Side-chain swaps in a minibinder against Vagococcus PTS sugar transporter subunit IIA

The binder covers a patch of the Vagococcus PTS sugar transporter subunit IIA where a helical stretch lies beside several loops. The patch mixes nonpolar side chains with polar and charged ones.

Target sequence: MTTMINQETVFLAVDVPAHNKIDALTLISQKISQVTSLSADELAAGFTAREALSTTGFGSGFAIPHTKIKAGSGLVAFFRFSQPIQWEAMDDQPVTTAIALVMPETDESNLHLKMIAKLARLLMHEDFINTLDSLTTERAISEYLNQKLED

Starting minibinder, 70 residues: NNKLTKKEKDELIEEKMDRAEELGDKKESSKDPEKYRKIFRRRMNIVLRLLEGNDEAILEALDEFIEELQ

All structures and binding outcomes here come from a predictive model, and none is measured. Each variant is built on the best design so far, called the template.

The first variant combines I39→E in helix 2 with F65→N in helix 3. I39 has no steady target contact, while F65 rests against the target's R121 and M124. The binder with these swaps is predicted to underperform the template. It has no reliable modeled placement, but losing nonpolar cover over the target's M124 is a plausible cost.

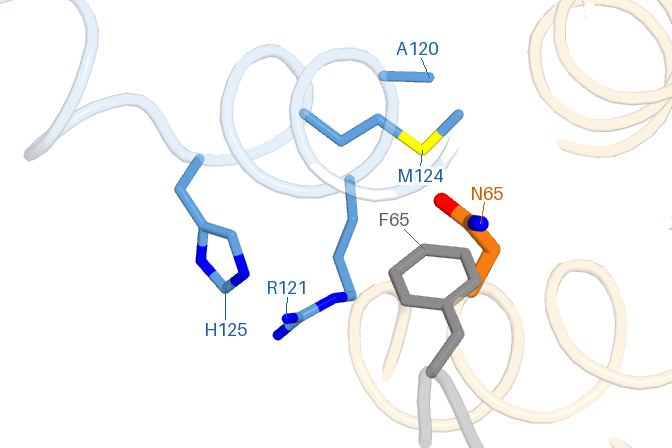
F65→N near target R121, M124 and H125, with the old side chain gray, the new one orange and target residues blue. Dashes in these pictures mark polar contacts in a single prediction; the text follows the consensus of the predictions, so the two can differ.

Next come R42→Y, R43→M and E68→N. On the target, R42 touches M90, R43 lies against F58 and M124 and hydrogen-bonds to S60, and E68 hydrogen-bonds to H125. The predicted interface is likely worse than the template's. Its geometry is uncertain, though methionine cannot reproduce arginine's hydrogen bonding and the shorter asparagine may miss the target's H125.

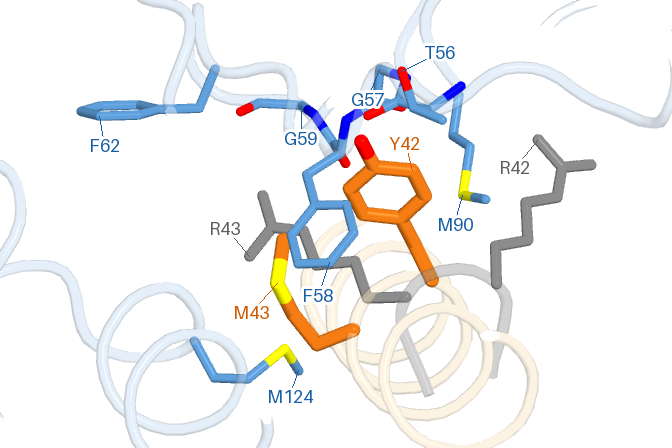
R43→M and R42→Y laid onto the template's pose, near target F58, M90 and M124.

R43→Y and V47→F put two rings on helix 2. R43 reaches the target's F58, S60 and M124, and V47 sits against its A120. The computed verdict on binding: worsened. No dependable pose emerges. Two rigid rings may be hard to fit between the helix and the target.

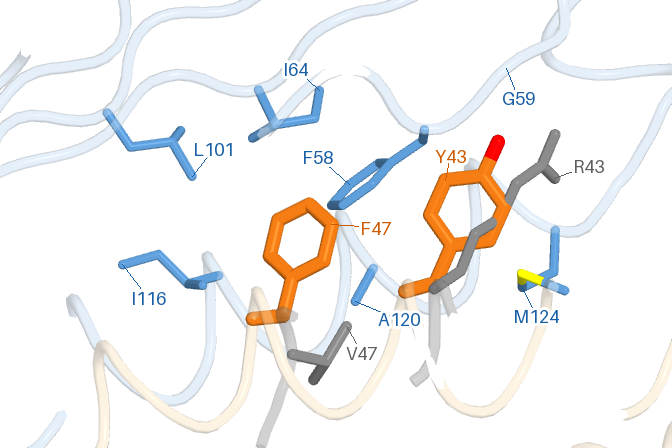
R43→Y and V47→F near target F58, A120 and M124.

Still on the starting design, I46→Y is paired with A57→V. I46 contacts the target's F58 and M90, while A57 in helix 3 has no steady partner. The pair renders the binder more potent in the prediction, and this becomes the template. Y46 keeps both contacts, adds the target's D91 and hydrogen-bonds to its M90 backbone. V57 meets the target's N110, L113 and K114, and binder V47 and L50 also gain packing. Either swap could help by burying more surface.

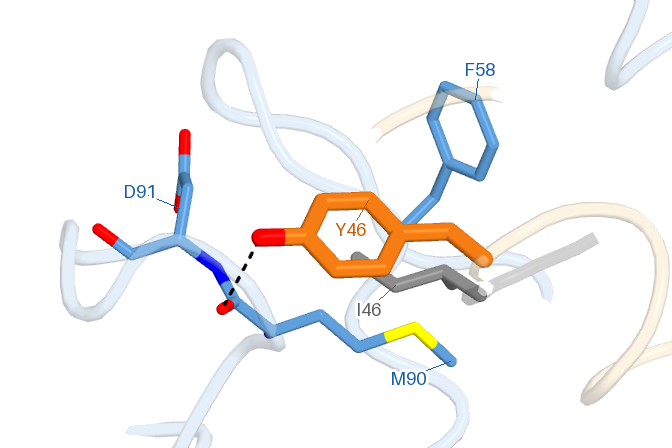
I46→Y near target F58, M90 and D91, with the old binder laid onto the new pose.

The next swaps are M44→S, R49→Y and V57→F. M44 touches the target's M124, R49 its M90, and V57 its N110, L113 and K114. This mutant is expected to bind far less avidly than the template. The model cannot place it with confidence. Serine gives up nonpolar surface, and phenylalanine may be too large for valine's space.

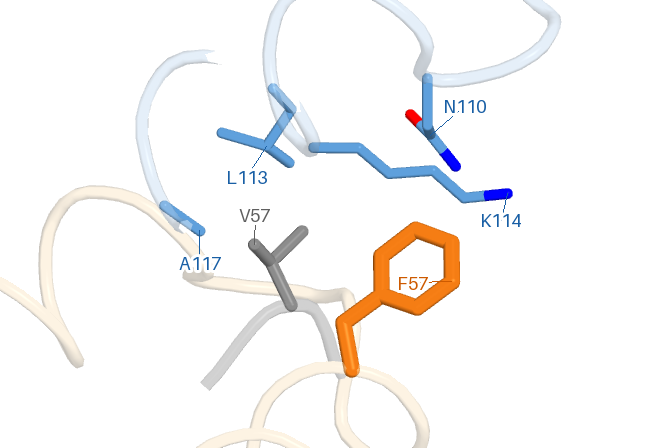
V57→F near target N110, L113, K114 and A117.

R49→M comes with N54→L in the loop between helices 2 and 3. R49 leans on the target's M90 and N54 on its L113. As modeled, the pair appears to impair binding. With no trustworthy pose, contacts cannot explain this, although asparagine often suits loop conformations that leucine adopts poorly.

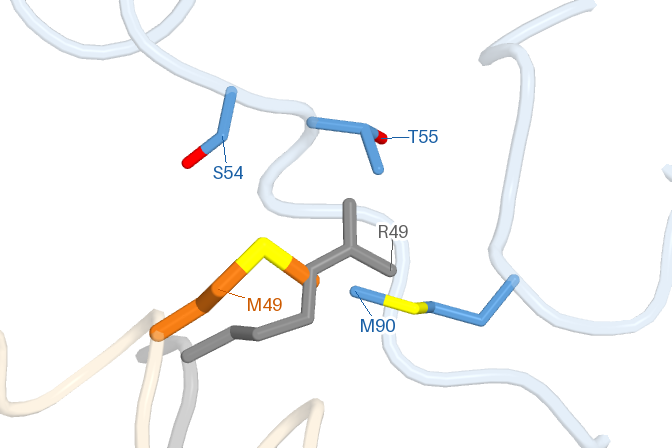
R49→M near target S54, T55 and M90.

F40→W, V47→M and E52→D follow. F40 contacts the target's M124, V47 meets its F58 and A120, and E52 grazes its S54. This binder is predicted to outbind the template, and all three swaps carry forward. M47 spans the target's A120, R121 and M124, whereas W40 only brushes its H125 and D52 has no steady contact. A flexible methionine lying along the target helix is an appealing explanation, but no variant isolates it.

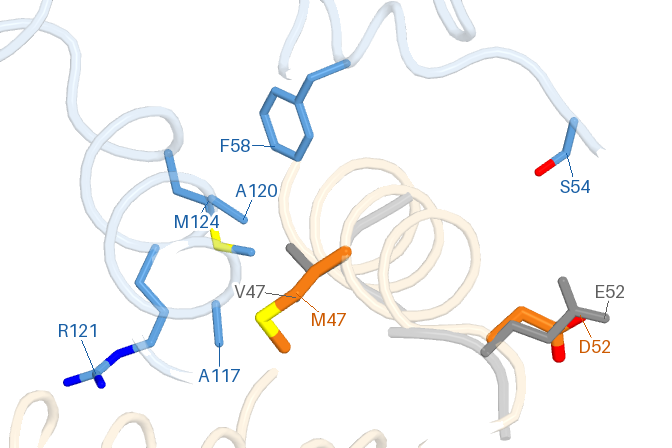
V47→M and E52→D with target S54, F58, A120, R121 and M124.

Y46→A and E64→D both shorten side chains. Y46 touches the target's F58, M90 and D91 and bonds to the M90 backbone, while E64 forms a salt bridge with the target's R121. The computed interface is likely better than before, making this the template. A46 retains the F58 contact and D64 the salt bridge. Binder R43 gains packing against the target's F58 and a salt bridge to its E126, and L51 gains its L113, though some contacts elsewhere disappear. A small residue may let helix 2 settle differently, and the tyrosine's extra contacts appear dispensable.

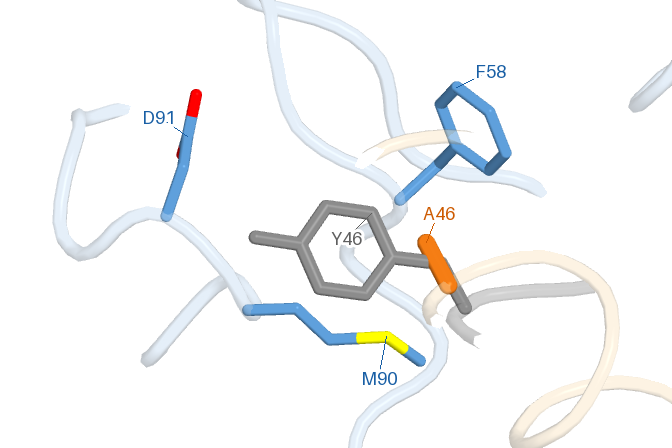
Y46→A near target F58, M90 and D91.

M44→W and L51→E alter helix 2 where M44 meets the target's M124 and L51 nestles among its L113, I116 and A117. The predicted binding verdict: greatly worsened. The placement is unresolved. Burying a carboxylate against nonpolar residues is probably costly, and the bulky tryptophan may add to the problem.

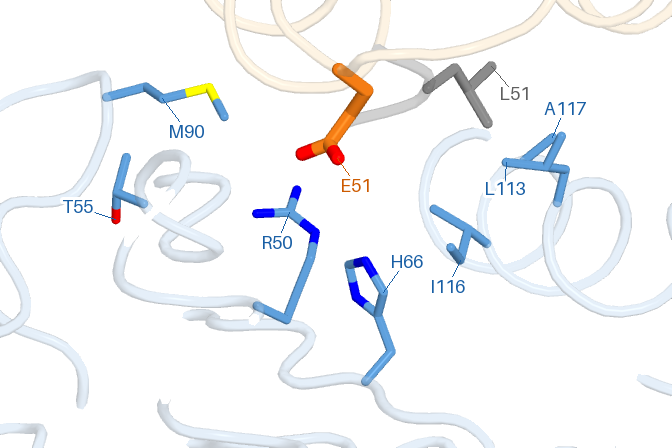
L51→E laid onto the template's pose, near target L113, I116 and A117.

L50→A and L51→A trim neighboring leucines. L50 contacts the target's T56, F58, M90 and I116, and L51 its L113, I116 and A117. In the model, this renders the binder far less potent. No convincing pose remains, which suggests that one or both leucines supply a hydrophobic anchor that alanine is too short to provide.

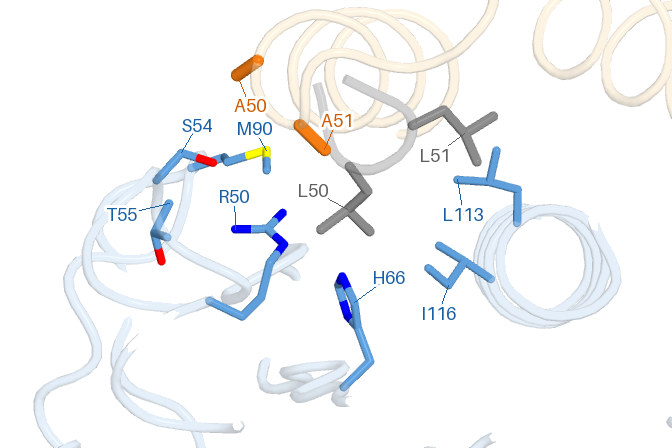
L50→A and L51→A laid onto the template's pose, near target H66, M90, L113 and I116.

Another variant carries M47→R, V57→I and A61→V. M47 lies on the target's A120 and M124, V57 on its N110 and L113, and A61 just reaches its A117 and R121. By prediction, this mutant should bind much less avidly than the template. Its position on the target is uncertain. Arginine would bring positive charge near the target's R121, and the two larger helix 3 residues may crowd the interface.

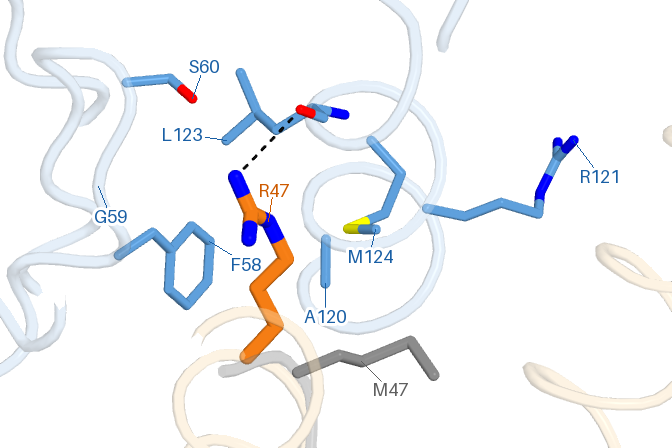
M47→R near target F58, A120, R121 and M124.

A46→V and L50→T introduce two beta-branched residues. A46 touches the target's F58, and L50 its T56, F58, M90 and I116. This combination, as modeled, appears to impair binding severely. There is no reliable pose to inspect, but threonine is shorter and more polar than leucine, and beta branching may also weaken the helix.

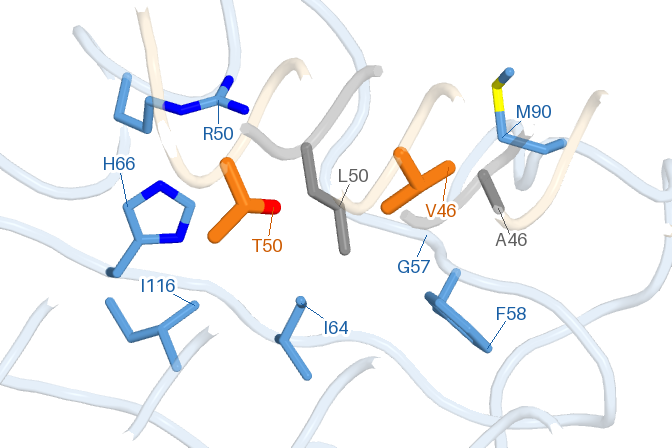
L50→T and A46→V near target F58, I64, M90 and I116.

The same positions, with the same starting contacts, now receive A46→L and L50→F. The resulting binder is predicted to underperform the template by a wide margin. L46 contacts the target's F58 and M90, and F50 keeps leucine's partners while adding the target's I64. Helix 3 gains some contacts, but binder L51 loses the target's I116 and D64 loses its salt bridge to R121. The added bulk may shift the binder, so touching more residues need not mean fitting better.

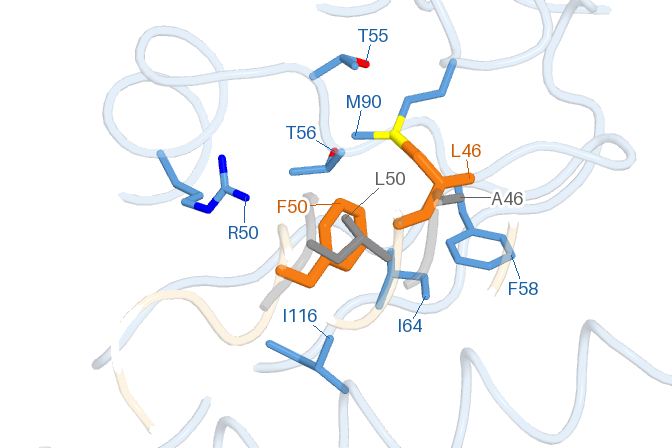
L50→F and A46→L near target T56, F58, I64, M90 and I116.

E28→R, L50→G and D64→H change one residue in each helix. E28 has no steady partner, L50 lies among the target's T56, F58, M90 and I116, and D64 pairs with its R121. The modeled interface is likely far worse than the template's, and no clear pose is found. Glycine removes leucine's packing and favors helices poorly, a probable cause, though the other swaps may contribute.

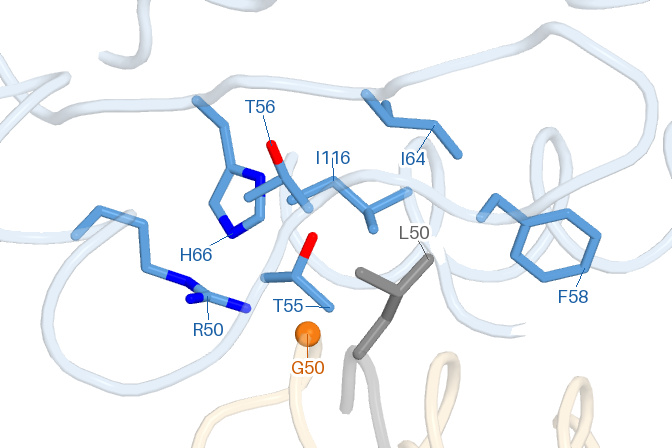
L50→G near target T56, F58, I64 and I116.

Next are E28→Y, D64→E and F65→L. E28 makes no steady contact, D64 forms a salt bridge with the target's R121, and F65 covers its M124 and H125. The computed binding verdict: improved, so this becomes the template. From helix 1, Y28 hydrogen-bonds to the target's H125 and D127 and rests against its H125 and E126. E64 keeps the salt bridge, and L65 meets the target's R121 and M124. The gain could reflect the wider footprint, a better fit of helix 3, or both.

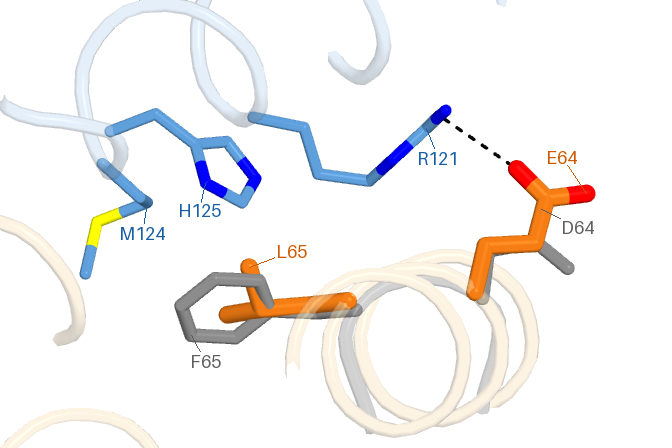
F65→L and D64→E near target R121, M124 and H125.

I39→K is combined with R43→G. I39 skims the target's S60. R43 contacts the target's F58 and M124, hydrogen-bonds to its S60 and L123 backbone, and forms a salt bridge with its E126. The swaps are predicted to render the binder neither more nor less potent, and the template stays. G43 makes little contact, but K39 bonds to the target's M124 backbone. Binder W40, M47 and L50 gain contacts while Y28 loses some. Either the gains compensate, or arginine's network matters less than it seems.

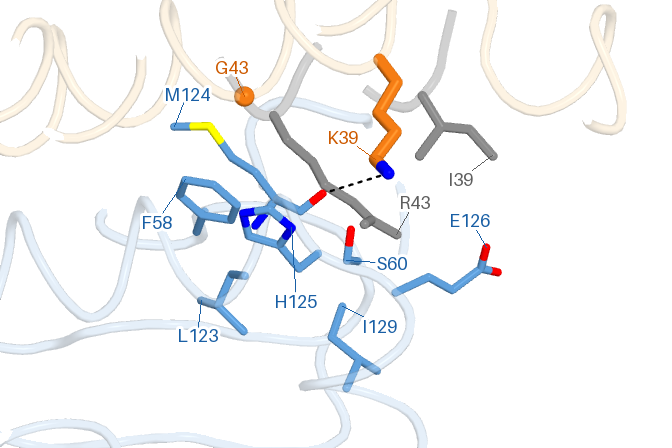
R43→G and I39→K near target F58, S60, L123, M124 and E126.

Y28→R and E64→A replace the tyrosine at the target's H125, E126 and D127 and the glutamate paired with its R121. This mutant is expected to bind about as well as the template, which is retained. R28 finds no steady partner, and A64 touches R121 without a salt bridge. These polar contacts may bring little net benefit because water competes for them.

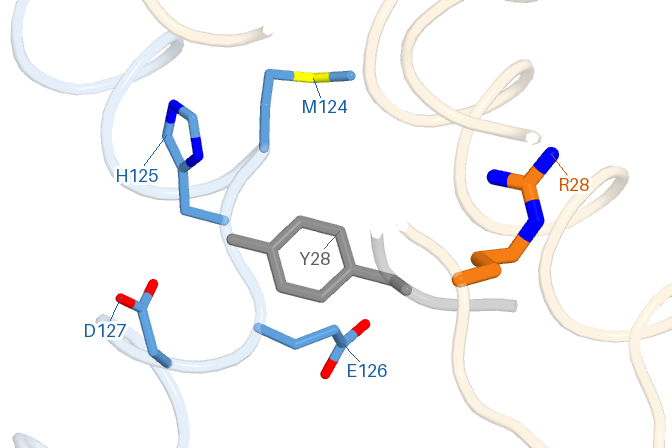
Y28→R near target H125, E126 and D127.

L51→F and L65→K replace two leucines, the first against the target's L113, I116 and A117 and the second against its R121 and M124. What is modeled here appears to impair binding greatly. The binder has no dependable placement. The ring may overfill the space at position 51, while lysine would put positive charge beside the target's R121.

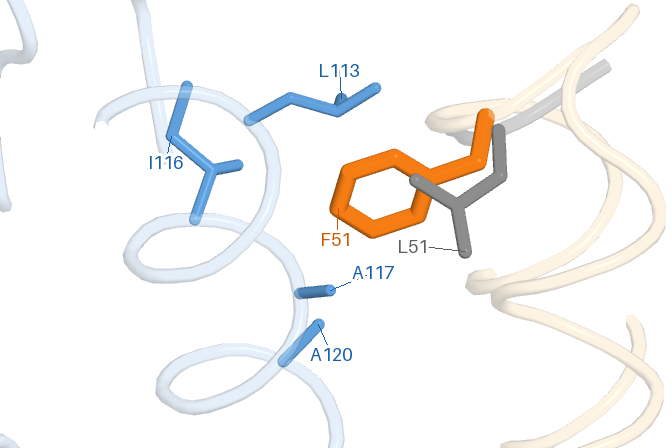
L51→F near target L113, I116, A117 and A120.

The best design overall is the template formed by E28→Y, D64→E and F65→L. Relative to the start it carries E28→Y, F40→W, I46→A, V47→M, E52→D, A57→V and F65→L, with position 64 back at glutamate. It is predicted to bind far better than the starting design, and its interface is modeled with confidence.

Final sequence: NNKLTKKEKDELIEEKMDRAEELGDKKYSSKDPEKYRKIWRRRMNAMLRLLDGNDEVILEALDELIEELQ

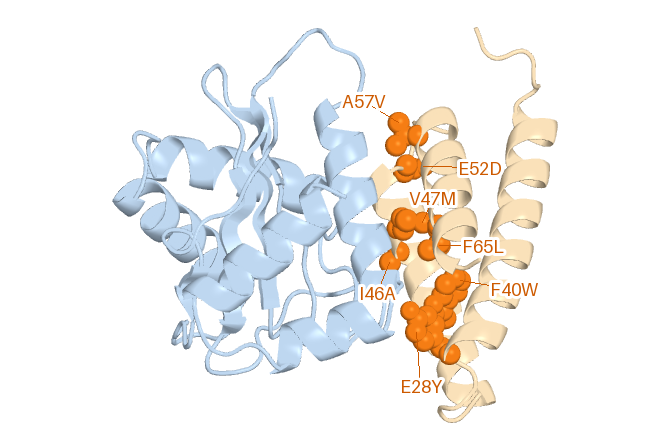
The whole final complex, with the target pale blue, the binder pale orange and side chains that differ from the start as orange spheres.

The predictions favor a nonpolar center built on binder L50 and L51, facing the target's M90, L113, I116 and A117. Every variant that changes either leucine fares far worse, whether the replacement is smaller, aromatic, polar or charged, although each contains more than one swap. Around this center, the favored design has alanine at 46 by the target's F58, methionine at 47 over its A120, valine at 57 by its L113, and methionine at 44 and leucine at 65 against its M124.

Polar contacts appear more negotiable. Binder Y28, R43 and E64 complement the target's S60, R121 and H125 to D127, yet each is replaced in a variant with about the same predicted binding. The predictions argue mainly against combinations that put charge at binder positions 47, 51 or 65, enlarge V57, or disturb the leucine pair.